The target is a nucleotidyltransferase from the Patescibacteria group.

Target sequence: MNEIIASFGKSLQRLEEVLQVQKTIIARDAAIQRFEFTVELAWKSIQQFLRVQNIVCRSPKQCLEEAFKFGLVADNPLWLKMMEDRNLTVHTYNEETAEKIYSHLKDYLEPLGELREKLEKTTG

Starting antibody Fv, numbered sequentially along each chain: VH: QVQLVQSGAEVKKPGSSVKVSCKASGGNFDINSISWVRQAPGQGLEYLGWITPLRDRTKYNEKFKGRVTITADKSTSTAYMELSSLRSEDTAVYYCARILFNRKLGEERDYWGQGTMVTVSS VL: DVVMTQSPLSLPVTLGQPASISCRSSQSLVDDDGDSYLYWFQQRPGQSPRRLIYKASNRASGVPDRFSGSGSGTDFTLKISRVEAEDVGVYYCMQNYESLSTFGQGTKLEIK

This is the structural model for those sequences.
């Protein structure tokens, strides 16, 4: 089913858009929220794709590991860093953490975009 | 139409190996998993493992640890199952099958080979 | 490993009467997508197996309406509303909740 992959693409687009507007506390917090959602949809899209390949994974870390073995994602340390930042957004909120995470978000667009392209080519 | 045609029956001595072939026709060989399942005389079905040829992705039943090897040749659309260190209890009919998700047909259809009888006797 | 347990193992049935086969798994087969990864196969005498039901309740292509599957989680049932002569054979449940599937022991259906 491509519904999750389509949602991932839309979420990634929204993250890209907010990172292009002038930084304010409101825009930063929106970017972090969109990032959190985008990462969730990314690993769910990986999970669905791999299930079609008869590869079962049931956590973000496991799905990323299997995606790497499969060749769906490159061995890029940004994937682990991305998951760490997402965990921080869920468990910890303060201005210092928000600024740190925000400063990483543009770097994540490339690996997320590559994943989106791979998923679209293979499903379509 | 998808068809799976297996190699012929084999009689083997204990301690030897057997390699059963499964030629697929129709459908896309590279992207669809091929499973191997065996059935000892009068017994139920036992899953050995599977391969997805595109990236040679395999999964094996740990019961057979180190004795089973599943491979695929994309150029001939043929999967192979090799079982080594044969014992009398390995006497069974060995099936190849497409019984997992099929990217074109989903889960509505399955395809089975005709089975290959392997007899292990001294 | 996920253990699949069928009952009964032998099922004599009168032609035209209903039949019911139970399958229980050692753990839930419901995955994140909400589907139960439970499958039913039929093996007629001297033939390769064939799929009857996928994901607990969906009939495979070409399977007559008299076959139905139900259940979720750990308890599943295959029903034949009116047994016909060609239904003689062995019926297996199989889980694909894990990437390596496992089969139940089989239920031999015979006409009395």
């Amino acid at each position: 089913m491509n519904e999750i992959i389509a949602s991932f693409g839309k979420s990634l687009q929204r993250l890209e858009e907010v990172l292009q507007v002038q930084k304010t506390i409101i825009a930063r917090d929106a970017a972090i929220q969109r990032f959190e959602f985008t990462v969730e949809l990314a690993w769910k899209s990986i999970q669905q794709f791999l299930r079609v390949q008869n590869i079962v994974c049931r956590s973000p870390k496991q799905c990323l590991e299997e995606a790497f073995k499969f060749g769906l994602v490159a061995d890029n340390p940004l994937w682990l860093k991305m998951m760490e930042d997402r965990n921080l957004t869920v468990h910890t909120y303060n201005e210092e953490t928000a600024e740190k995470i925000y400063s990483h978000l543009k770097d994540y667009l490339e690996p997320l975009g590559e994943l989106r392209e791979k998923l679209e080519k293979t499903t379509g | 139409q998808v068809q799976l045609v297996q190699s012929g029956a084999e009689v083997k001595k204990p301690g030897s190996s057997v390699k059963v072939s499964c030629k697929a026709s129709g459908g896309n060989f590279d992207i669809n998993s091929i499973s191997w399942v065996r059935q000892a005389p009068g017994q139920g079905l036992e899953y050995l493992g599977w391969i997805t040829p595109l990236r040679d992705r395999t999964k094996y039943n740990e019961k057979f640890k180190g004795r089973v090897t599943i491979t695929a040749d994309k150029s001939t659309s043929t999967a192979y199952m090799e079982l080594s260190s044969l014992r009398s209890e390995d006497t069974a009919v060995y099936y190849c099958a497409r019984i997992l998700f099929n990217r074109k047909l989903g889960e509505e259809r399955d395809y089975w080979g005709q089975g290959t009888m392997v007899t292990v006797s001294s | 490993d996920v253990v699949m347990t069928q009952s009964p193992l032998s099922l004599p049935v009168t032609l035209g009467q209903p039949a019911s086969i139970s399958c229980r798994s050692s753990q839930s087969l419901v995955d994140d997508d909400g589907d139960s990864y439970l499958y039913w196969f039929q093996q007629r005498p001297g033939q390769s197996p064939r799929r009857l039901i996928y994901k607990a309740s969906n009939r495979a292509s070409g399977v007559p309406d008299r076959f139905s599957g139900s259940g979720s989680g750990t308890d599943f049932t295959l029903k034949i509303s009116r047994v016909e002569a060609e239904d003689v054979g062995v019926y297996y449940c199989m889980q694909n909740y894990e990437s390596l599937s496992t089969f139940g022991q089989g239920t031999k259906l015979e006409i009395k």

All structures and binding outcomes here are computed predictions, not measurements.

## Design 1: VH Thr52

At first pass, leucine in place of VH Thr52 seems neutral for predicted binding. This CDR-H2 threonine only grazes target Gln53, whereas leucine rests against target Phe70, and VH Arg55 gains a hydrogen bond to the backbone of target Lys69. These additions bring no clear benefit, so the starting Fv remains the current lead.

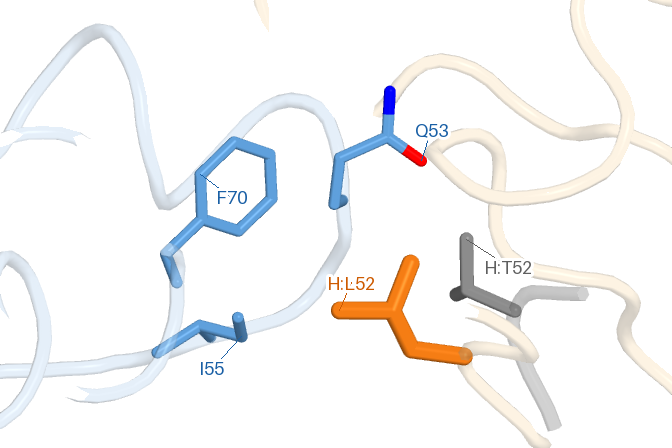
Leucine (orange) in place of VH Thr52 (gray), with target Gln53, Ile55 and Phe70 in blue. Here and below, any dashes link polar atoms that lie close in one sampled model; the text counts only contacts that most of the models share.

## Design 2: VL Tyr37

My read on phenylalanine in place of VL Tyr37 is a probable loss in predicted affinity. The CDR-L1 tyrosine lies against target Arg51, and without its hydroxyl the Fv cannot be placed reliably. That contact alone doesn't explain the loss, since the ring is retained.

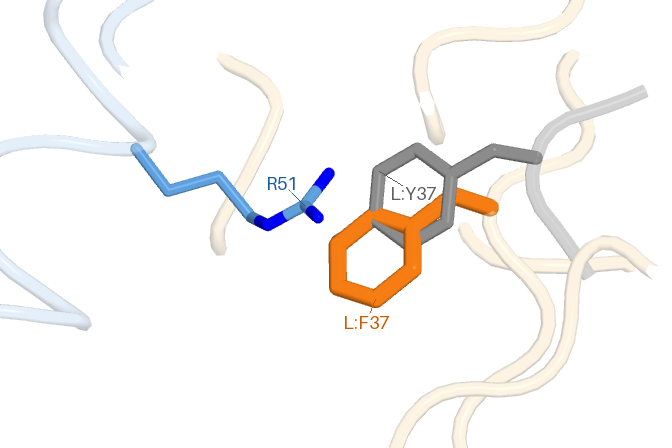
Phenylalanine in place of VL Tyr37, with target Arg51.

## Design 3: VL Tyr97

With aspartate in place of VL Tyr97, the complex is expected to form less readily. The CDR-L3 tyrosine leans on target Arg58 and hydrogen-bonds to it through its own backbone; the mutant has no dependable pose. A charge complementary to arginine apparently cannot replace the ring's broad surface.

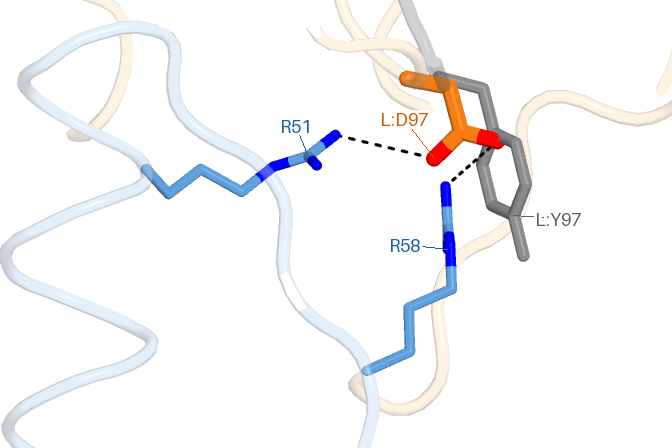
Aspartate in place of VL Tyr97, with target Arg51 and Arg58.

## Design 4: VL Asp31

Predicted binding with arginine in place of VL Asp31 worsens. This CDR-L1 aspartate forms salt bridges with target Arg51 and Arg58. No convincing arrangement emerges for the mutant, plausibly because reversing the charge turns attraction into repulsion.

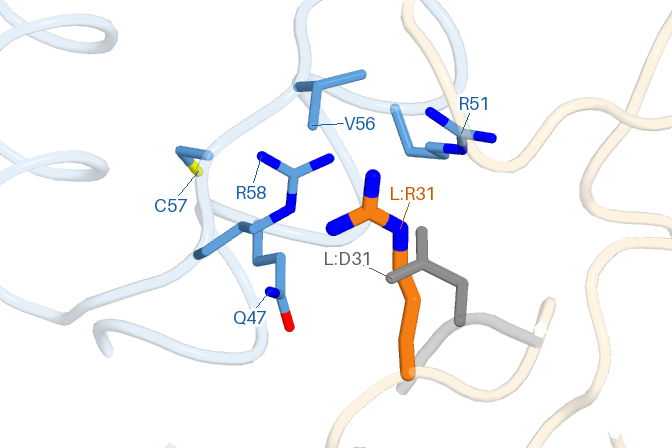
Arginine in place of VL Asp31, with target residues including Arg51 and Arg58.

## Design 5: VL Asp31

On a quick look, tryptophan in place of VL Asp31 seems to hurt modelled binding. A bulky, neutral ring cannot keep the salt bridges to target Arg51 and Arg58, and the pose is again uncertain. Both substitutions suggest that the negative charge matters, and the current lead keeps its aspartate.

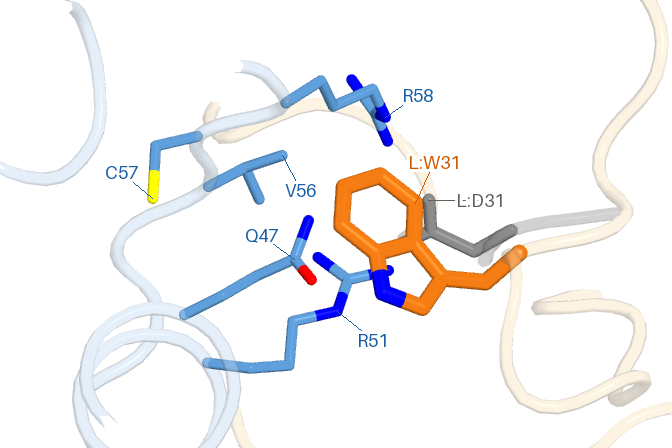
Tryptophan in place of VL Asp31, overlaid on the earlier design's pose, with target residues including Arg51 and Arg58.

## Design 6: VL Ser99

I read alanine in place of VL Ser99 as a likely drop in computed affinity. The CDR-L3 serine sits against target Val56, while the alanine variant finds no trustworthy placement. The hydroxyl may support the loop or a polar interaction, but this contact doesn't settle the cause.

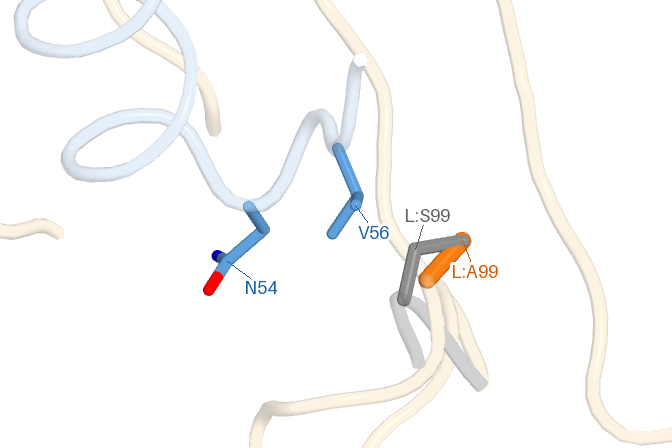
Alanine in place of VL Ser99, with target Asn54 and Val56.

## Design 7: VL Asn96

If the Fv takes histidine in place of VL Asn96, the complex is predicted to form far more readily. The CDR-L3 asparagine offers only a hydrogen bond from its backbone to target Arg51. Histidine keeps that, adds a hydrogen bond to the arginine's backbone, and nestles against target Arg51 and Asn54. Its ring appears to supply both polarity and packing surface. This becomes the current lead.

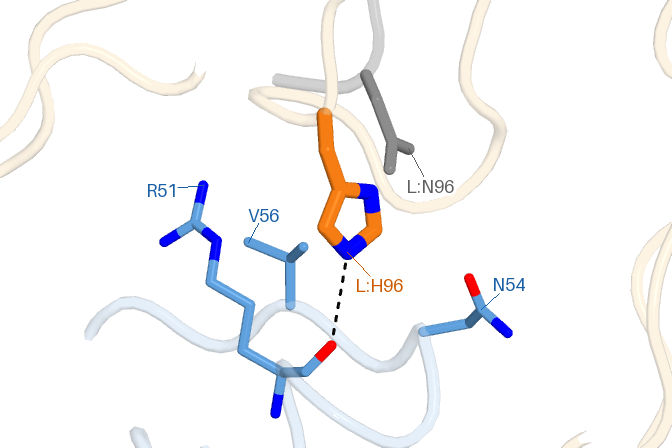
Histidine in place of VL Asn96, with target Arg51, Asn54 and Val56.

## Design 8: VH Ile99

Modelled binding with valine in place of VH Ile99 improves. The CDR-H3 isoleucine makes no consistent target contact, yet the smaller valine meets target Val52. VH Phe101 also reaches target Asn2, and VL His96 gains a hydrogen bond to target Asn54. Trimming the side chain may let the loop seat better. The valine is carried forward.

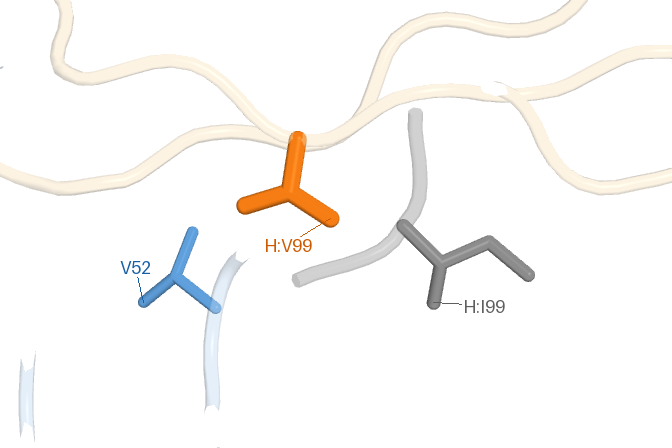
Valine in place of VH Ile99, with target Val52 and the previous binder superposed on the new pose.

## Design 9: VL His96

At first glance, asparagine in place of VL His96 seems to weaken predicted binding. The reversion keeps its backbone hydrogen bond to target Arg51 but gives up the ring's packing and hydrogen bonds at target Arg51 and Asn54. Histidine appears to matter with VH Val99 present too, and it stays.

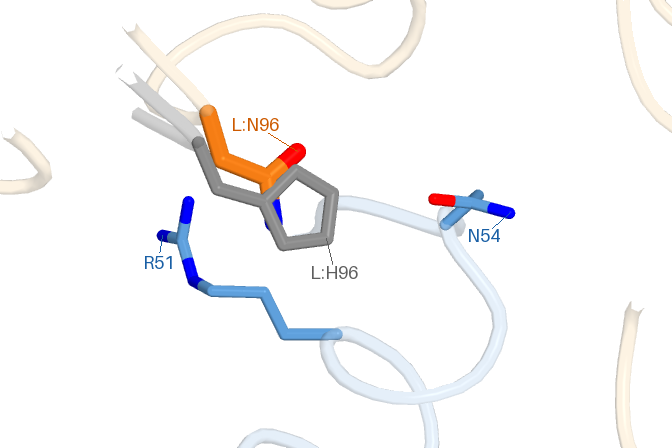
Asparagine in place of VL His96, with target Arg51 and Asn54.

## Design 10: VH Ile31

My reading of tyrosine in place of VH Ile31 is a probable gain in predicted affinity. The CDR-H1 isoleucine already touches target Phe49, Phe70 and Thr122, all on helices. Tyrosine retains these and adds packing and a hydrogen bond with target Lys118, while VH Arg103 gains a backbone-to-backbone hydrogen bond with target Gly124. An aromatic ring likely fills this largely hydrophobic patch better. The mutation joins the current lead.

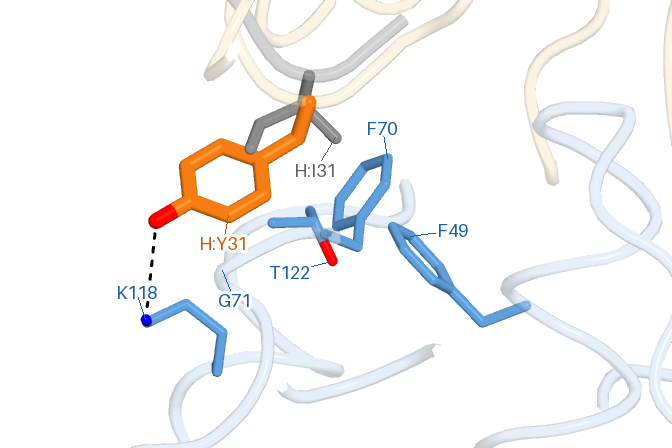
Tyrosine in place of VH Ile31, with target Phe49, Phe70, Gly71, Lys118 and Thr122.

## Design 11: VL Tyr37

Given valine in place of VL Tyr37, the complex is expected to form about as readily. Valine still contacts target Arg51, but other interactions shift. VL Asp32 gains a salt bridge to target Lys44 and a hydrogen bond to target Gln47, and VH Ser33 trades its hydrogen bond with target Asn54 for one to the backbone of target Gln53. VL Asp31 loses packing against target Arg58, and VL Tyr97 loses its backbone hydrogen bond to target Arg51.

These changes may cancel out. Tyrosine stays, though it looks dispensable here; the phenylalanine that fared worse was tested in a different background.

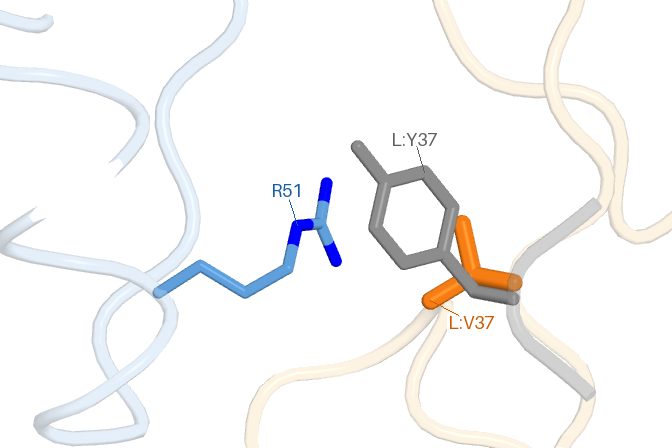
Valine in place of VL Tyr37, with target Arg51.

## Design 12: VH Asn28

Computed binding with glutamine in place of VH Asn28 holds. Either amide at this CDR-H1 position merely brushes target Lys121 and Thr122. VH Phe101 loses contact with target Met1 and Asn2 at no apparent cost. The current lead is unchanged.

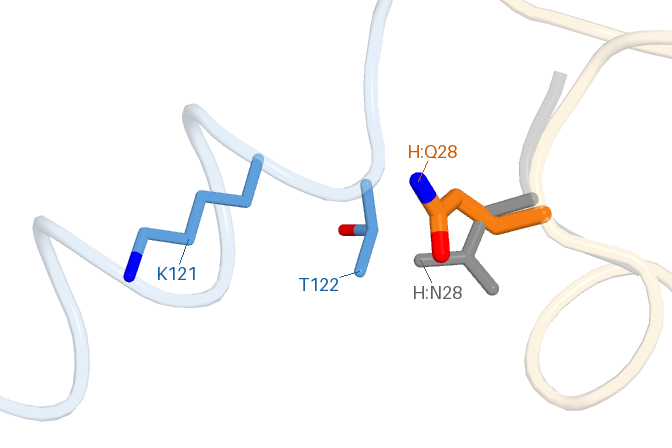
Glutamine in place of VH Asn28, with target Lys121 and Thr122.

## Design 13: VH Tyr31

On a quick pass, lysine in place of VH Tyr31 seems to hurt predicted binding badly. Lysine keeps target Thr122 but loses target Phe49, Phe70 and Lys118. VH Leu54 also leaves target Gly71, and VH Arg103 loses its hydrogen bond to target Thr123. VH Arg57 no longer sits near the like charge of target Lys69, but that doesn't compensate. A flexible cation probably suits neither the phenylalanines nor the neighboring target Lys118. Tyrosine is retained.

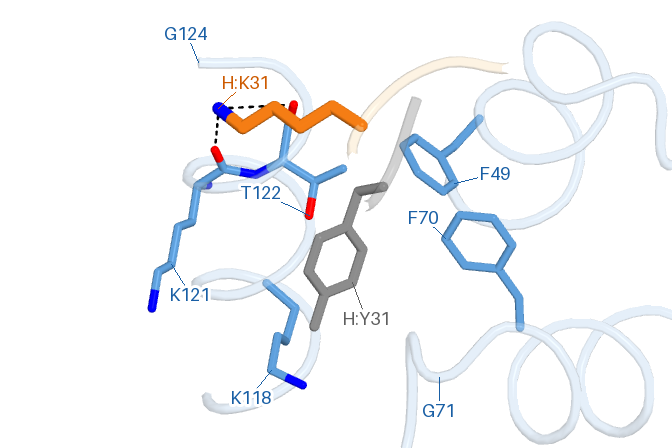
Lysine in place of VH Tyr31, with target residues including Phe49, Phe70, Lys118 and Thr122.

## Design 14: VH Arg103

As I read it, leucine in place of VH Arg103 probably makes no real difference to modelled affinity. The CDR-H3 arginine engages target Glu120, Thr123 and Gly124 through packing and hydrogen bonds. Leucine keeps only the packing with target Glu120, and VH Phe101 slips off target Met1. These contacts near the target's chain ends apparently contribute little. The current lead keeps arginine.

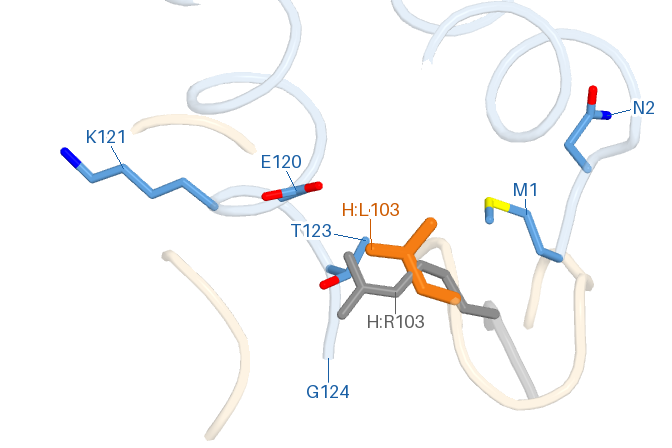
Leucine in place of VH Arg103, with target residues including Met1, Glu120, Thr123 and Gly124.

## Design 15: VH Tyr31

If the Fv carries tryptophan in place of VH Tyr31, the complex is predicted to form about as readily. The indole covers target Phe49, Phe70, Lys118 and Thr122 and extends to target Leu72. It lacks the hydrogen bond to target Lys118, and VH Phe101 and VH Arg103 lose their backbone hydrogen bonds with target Gly124. Aromatic coverage seems more important than the hydroxyl, but with no clear gain, tyrosine stays.

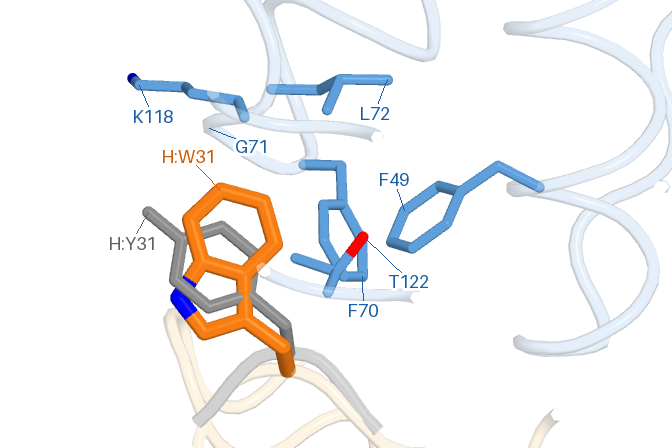
Tryptophan in place of VH Tyr31, with target residues including Phe49, Phe70, Leu72 and Lys118.

## The final design

The best overall is design 10, combining VL His96, VH Val99 and VH Tyr31. It has a confidently modelled interface and is predicted to bind far better than the starting Fv.

Final sequence: VH: QVQLVQSGAEVKKPGSSVKVSCKASGGNFDYNSISWVRQAPGQGLEYLGWITPLRDRTKYNEKFKGRVTITADKSTSTAYMELSSLRSEDTAVYYCARVLFNRKLGEERDYWGQGTMVTVSS VL: DVVMTQSPLSLPVTLGQPASISCRSSQSLVDDDGDSYLYWFQQRPGQSPRRLIYKASNRASGVPDRFSGSGSGTDFTLKISRVEAEDVGVYYCMQHYESLSTFGQGTKLEIK

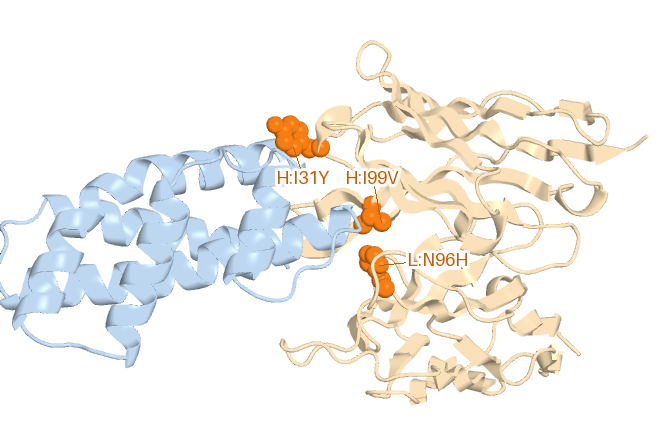
The final complex, with the target pale blue, the binder pale orange and side chains that differ from the start as orange spheres.

Around target Arg51, Asn54 and Arg58, the predictions favor an acidic side chain at VL 31, histidine's polar ring at VL 96, tyrosine at VL 97 and serine at VL 99. Against target Phe49 and Phe70 they favor a large aromatic at VH 31, either tyrosine or tryptophan, and beside target Val52 a compact valine at VH 99.

They argue against a positive charge at position 31 of either chain, tryptophan at VL 31, aspartate at VL 97 and alanine at VL 99. VL 37 gives mixed signals, so tyrosine is the cautious choice, while VH 28 and VH 103 tolerate the mutations tried without predicted gain.